Engineer: The target is the ElaA protein from Aliiglaciecola: MDYCFYSFADLNLSQLYQILRLRQQVFMLEQKSFYEDIDNLDQQAQHLCVISADKQLMAYARLRFIEQLEPKTAYAKIERVVVDPNARGKKLAAKMMDKLLEHAAAEFGITQCSLSAQVDVADFYAKWGFKACGDVYDDGGIDHVDMELRRDI

The starting minibinder is: MSEELKRIIDELYRLARQKEKVSEEARRRMGELLAEFHGEEARRRFERYFRSGYILPILFMMLNYARKFGGDEEKAIEFLSKFKEILEEALKE

Predicted starting complex, target first:
Amino acid sequence: MDYCFYSFADLNLSQLYQILRLRQQVFMLEQKSFYEDIDNLDQQAQHLCVISADKQLMAYARLRFIEQLEPKTAYAKIERVVVDPNARGKKLAAKMMDKLLEHAAAEFGITQCSLSAQVDVADFYAKWGFKACGDVYDDGGIDHVDMELRRDI
Amino acid sequence: MSEELKRIIDELYRLARQKEKVSEEARRRMGELLAEFHGEEARRRFERYFRSGYILPILFMMLNYARKFGGDEEKAIEFLSKFKEILEEALKE
């Protein structure tokens, strides 16, 4: 498995199609979570692709960078964490989290991260020190909670 | 951090909010700046990860590299001042 980061412009059409297909397959078709998955934020993002030896997309996550004015800071937002159903049980999501945090710190100097976790899997993210913040809310028909991490480099 | 460095960083944040993307030429000049101050590996990583030209990710990378002068604030100021000049020219369109 190769863990590769791409800017949007560095994706070719086949890679972009596979990303969008995997997100649709898992979020909408499997989880029945109906929300605006294609939200015009892919263009600004870094795209983490987990690619098999035969060039199939096995897992994916999106990494965005946010400026916050109060307090003045910058953080990374981890989004669209997804694993192909046939690749589950191989710890791909866990390794993706390691790669996302390493990439944000190493390339951007950003050690503060956030994500919106489905409540049923919030304990998974706690393994990296993410802590729930704020109230549980509905997103696409599934309960979510925001989680935050500060990690010193 | 000196007041001059804080002022430059504040101005860079203000500039970065004015436009989402920069041109391919502006990106090329930013890559040349990175090569000048941090070598060809920094330029190559910049070109690999920032082809889309979105300013906010670029700003964060430049601030990260400004911290990699071993505490030499004068060099960080020189580096960021040159980045600011490139960004100002890119925003005049």

All structures and effects of swaps here are computed predictions, not measurements.

Suppose the binder carries F60->L. In helix 4, F60 rests against target F65, E67, A74, F108 and I110. Is poorer binding predicted?

Analyst: No, better, making this the running best. Leucine keeps all those contacts except E67, and binder L56 gains target F65. The smaller side chain probably fits this hydrophobic patch more comfortably.

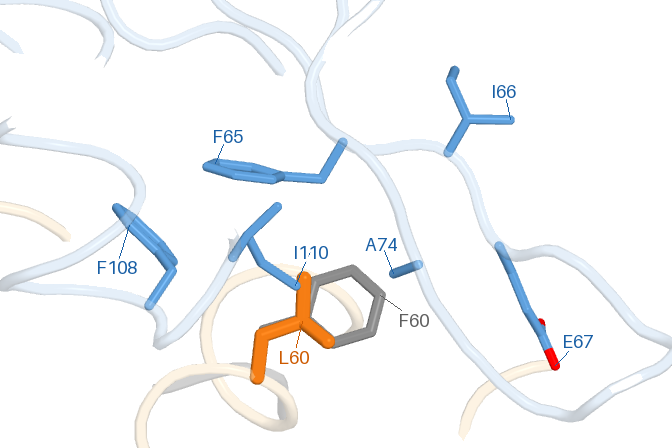
F60->L beside target F65, A74, F108 and I110, with the old side chain gray, the new orange and the target blue. These views use one predicted model apiece and draw its polar contacts as dashes; the discussion ignores those that don't recur across predictions.

Engineer: Characterise Y13->R/L56->V. Binder Y13, in helix 1, touches target E67 and K72; L56, in helix 4, touches target F65, I66 and E67.

Analyst: Unfavourable: predicted binding suffers. Arginine forms a salt bridge with target E67, but binder R17 loses its own, and valine hardly reaches the target. Thinner packing could outweigh the new charge pair, though the swaps cannot be judged separately.

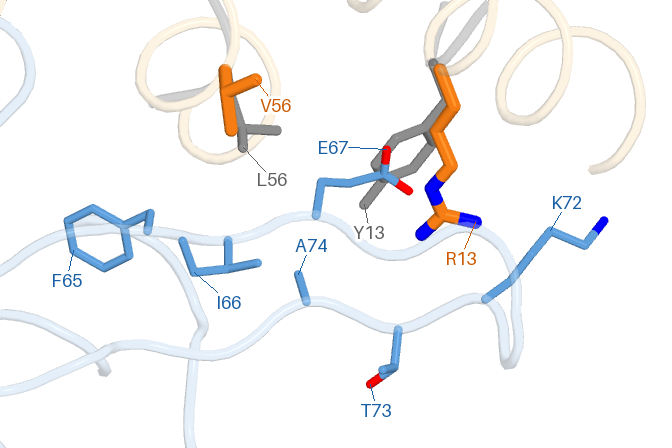
Y13->R/L56->V beside target F65, I66, E67 and K72.

Engineer: Gain, loss or no change from K68->Y? Binder K68, in helix 4, only grazes target A106.

Analyst: Essentially no predicted change, so K68 stays. Tyrosine finds no lasting contact, suggesting this position lies beyond the useful interface.

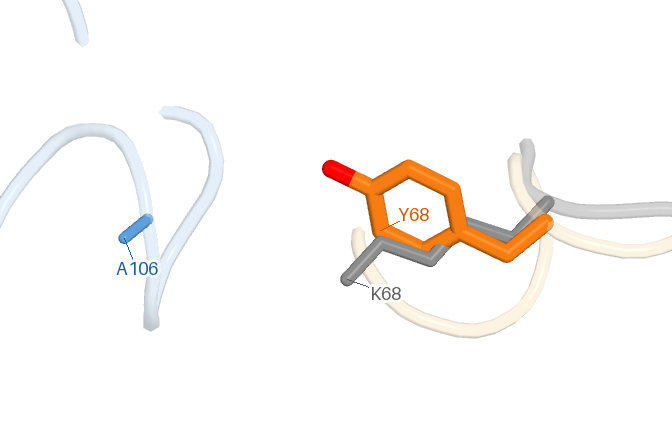
K68->Y near target A106.

Engineer: Binder Y49, in helix 3, lies against target F5, H103 and E107, with a backbone hydrogen bond to Q46. Would Y49->T weaken modelled binding?

Analyst: Yes. Threonine merely brushes target S7, Q46 and F108, and binder S52 loses its hydrogen bond to target F8. Threonine seems too short to cover the ring's surface.

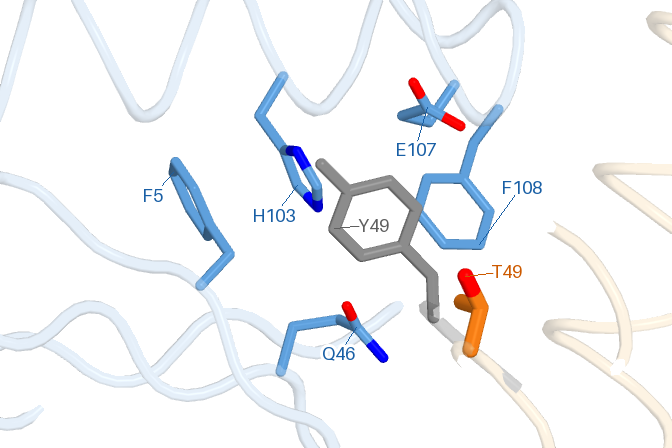
Y49->T among target F5, Q46, H103, E107 and F108.

Engineer: What is the effect of P57->F? This binder proline, in helix 4, sits against target F65.

Analyst: Strongly unfavourable in the prediction. The mutant has no reliable placement on the target, so its contacts are unknown. A bulky ring may not fit where compact proline does.

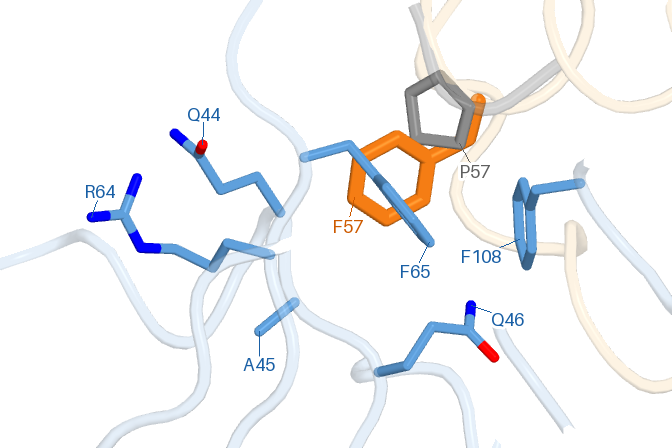
P57->F near target Q44, F65 and F108.

Engineer: Gain or loss from R45->Y? Binder R45, in helix 3, makes a salt bridge with target E107.

Analyst: A large predicted loss, with no trustworthy bound arrangement. Tyrosine lacks the positive charge, so that bridge may be an important anchor.

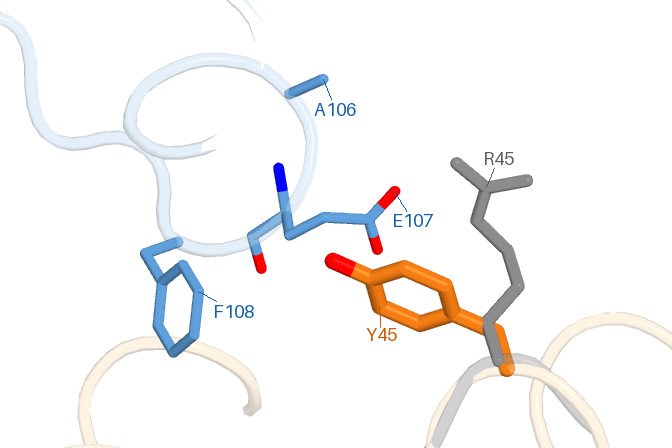
R45->Y, laid onto the earlier design's pose, near target A106, E107 and F108.

Engineer: Take R45->K/S52->D. Binder R45 pairs with target E107, and loop residue S52 hydrogen-bonds to the backbone of target F8 and A9. Should we expect a poorer binder?

Analyst: No, the prediction is better, and both swaps enter the running best. Lysine keeps the bridge and also nestles against E107. Aspartate keeps both hydrogen bonds and adds contact with A9, while binder Y13 gains target T73. Closer packing may help, but this mutant cannot show which swap matters.

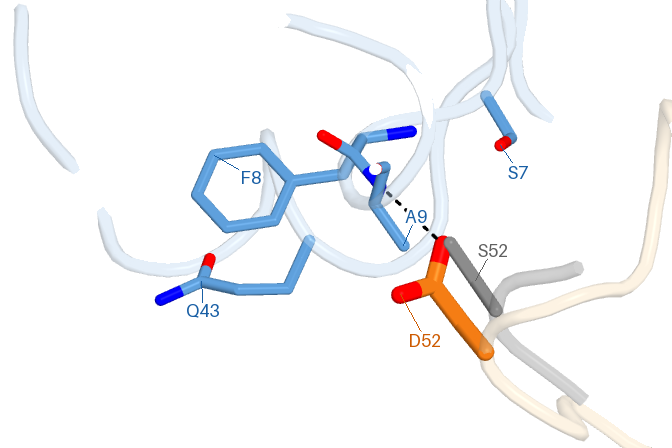
S52->D beside target S7, F8, A9 and Q43.

Engineer: Characterise D10->W. The binder's D10, in helix 1, lies against target K72.

Analyst: Unfavourable: modelled binding weakens. Tryptophan scarcely meets K72. A negative side chain presumably suits that lysine better than a large neutral ring.

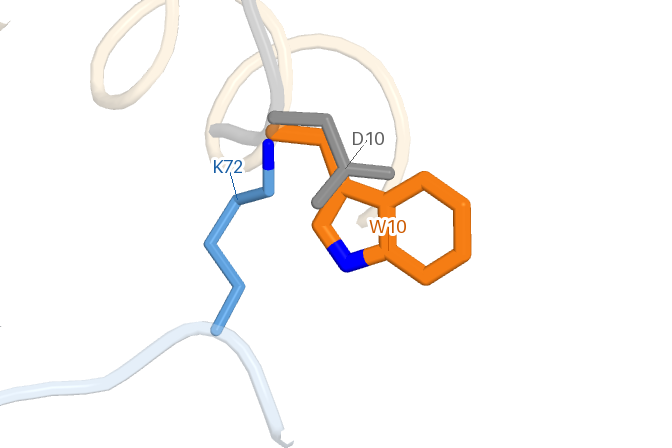
D10->W beside target K72.

Engineer: Gain, loss or no change from K45->L? Binder K45 has both packing and a salt bridge with target E107.

Analyst: A large predicted loss. Leucine only skims E107. With arginine and lysine tolerated, but neither tyrosine nor leucine, positive charge looks like the requirement.

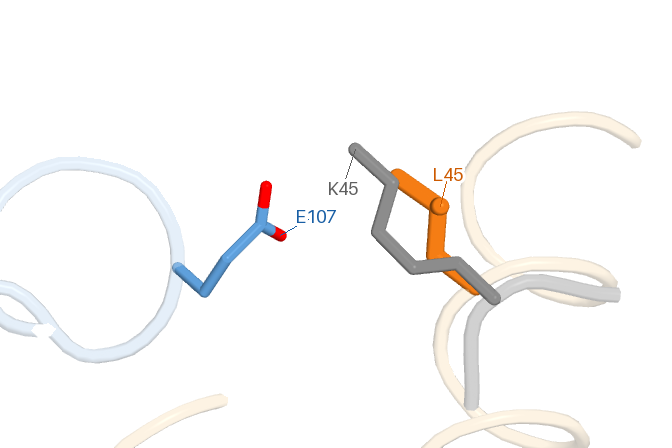
K45->L beside target E107.

Engineer: Binder Y13 now covers target E67, K72 and T73. With Y13->E, is binding predicted to be poorer?

Analyst: Yes, far poorer, and the binder's position becomes uncertain. Losing the ring and putting a negative charge beside target E67 could both contribute.

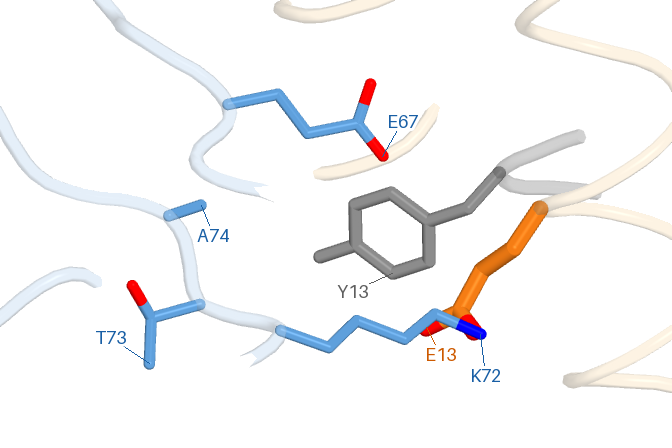
Y13->E near target E67, K72, T73 and A74.

Engineer: How does R17->V/Y54->Q fare? Binder R17, in helix 1, bridges to target E67 and touches L69, close to the like-charged K72. Binder Y54, in a loop, rests on target Q43 and Q44.

Analyst: Predicted binding suffers badly. Valine touches only E67, without a bridge, and glutamine only Q44. Binder Y49 and D52 also lose hydrogen bonds to target Q46 and F8, respectively. Two separate patches seem to loosen, and either swap could dominate.

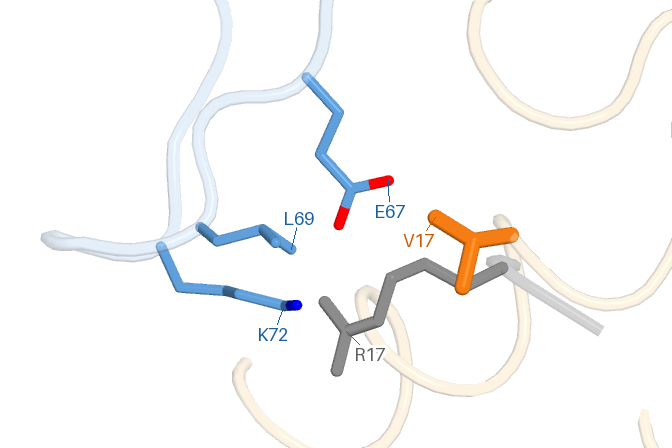
R17->V near target E67, L69 and K72.

Engineer: Gain or loss from P57->R, replacing the binder proline that meets target F65?

Analyst: A large predicted loss, with no dependable docking. Aromatic and charged replacements both fare badly, suggesting tight space or a need for proline's backbone shape.

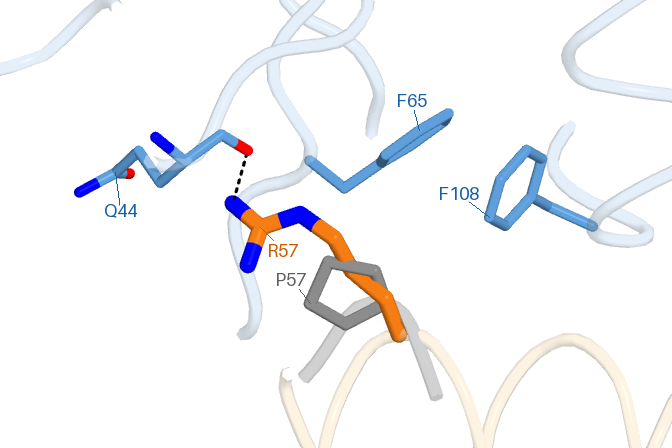
P57->R near target Q44, F65 and F108.

Engineer: Consider R51->L/L60->F. Binder loop residue R51 touches target A9 and bridges to target D10; L60 contacts target F65, A74, F108 and I110. Is the expected binding weaker?

Analyst: Yes. L51 keeps A9 but loses the bridge. F60 keeps leucine's partners, yet binder L56 and P57 lose target F65, although binder D10 gains a bridge to target K72. The result fits the earlier preference for leucine at 60, but losing R51's charge may also matter.

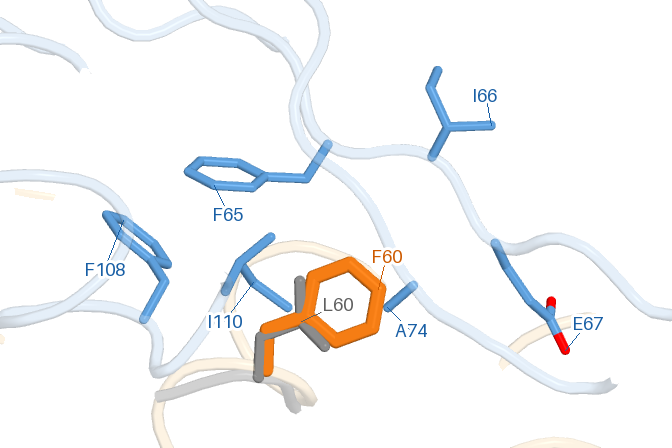
L60->F among target F65, A74, F108 and I110.

Engineer: Characterise F50->A. This binder loop residue leans on target F108.

Analyst: Strongly favourable: predicted binding improves greatly, giving a new running best. Alanine has no steady target contact, but binder M61 now reaches target F108 and Y49 settles against target Q46. Binder P57 loses target F65, and D52 its packing with A9. Removing the ring may let its neighbours seat better, though the contacts alone hardly explain so large a gain.

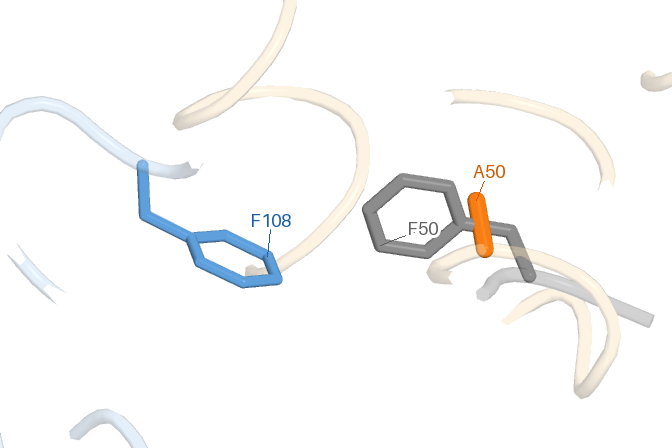
F50->A near target F108.

Engineer: Gain, loss or no change from D52->S? Binder D52 touches target F8 and hydrogen-bonds to the backbone of F8 and A9.

Analyst: No real predicted change, so D52 stays. Serine keeps both hydrogen bonds, which apparently need no charge. That hints that K45 drove the earlier paired gain, although the surrounding sequence has since changed.

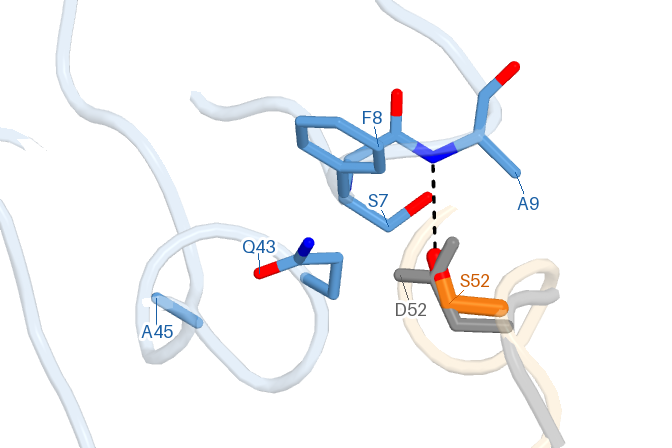
D52->S beside target S7, F8, A9 and Q43.

Engineer: Which design is best overall, and what does this target want?

Analyst: The best carries R45->K/F50->A/S52->D/F60->L, with a confidently modelled interface and far better predicted binding than the start: MSEELKRIIDELYRLARQKEKVSEEARRRMGELLAEFHGEEARRKFERYARDGYILPILLMMLNYARKFGGDEEKAIEFLSKFKEILEEALKE

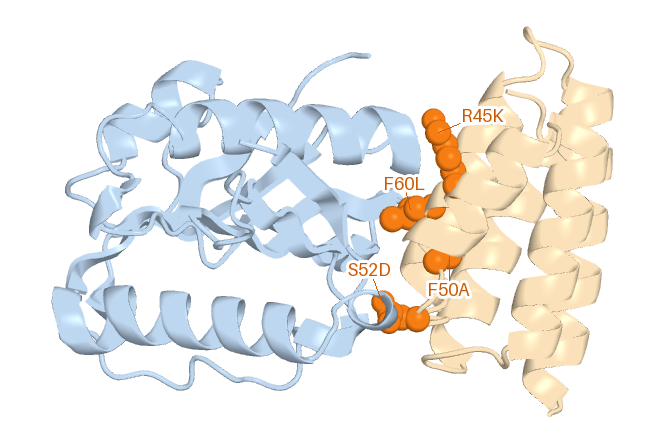
The final complex, with the target pale blue, the binder pale orange and the changed side chains as orange spheres.

Analyst: The predictions favor leucine over phenylalanine at binder 60, against target F65, A74, F108 and I110, supported by binder L56 and M61. They favor a positive charge at binder 45 for target E107, an acid at 10 for target K72, and tyrosine at 49 for broad packing. Binder 50 does better small, and 52 can be serine or aspartate, hydrogen-bonding to the target backbone.

Binder Y13, R17, R51, Y54 and L56 look worth keeping, though the last four were changed only in paired swaps. Binder N64 hydrogen-bonds to the backbone of target A106 and E107, but is untested. Avoid neutral side chains at binder 45, an acid at 13, and bulky replacements for P57.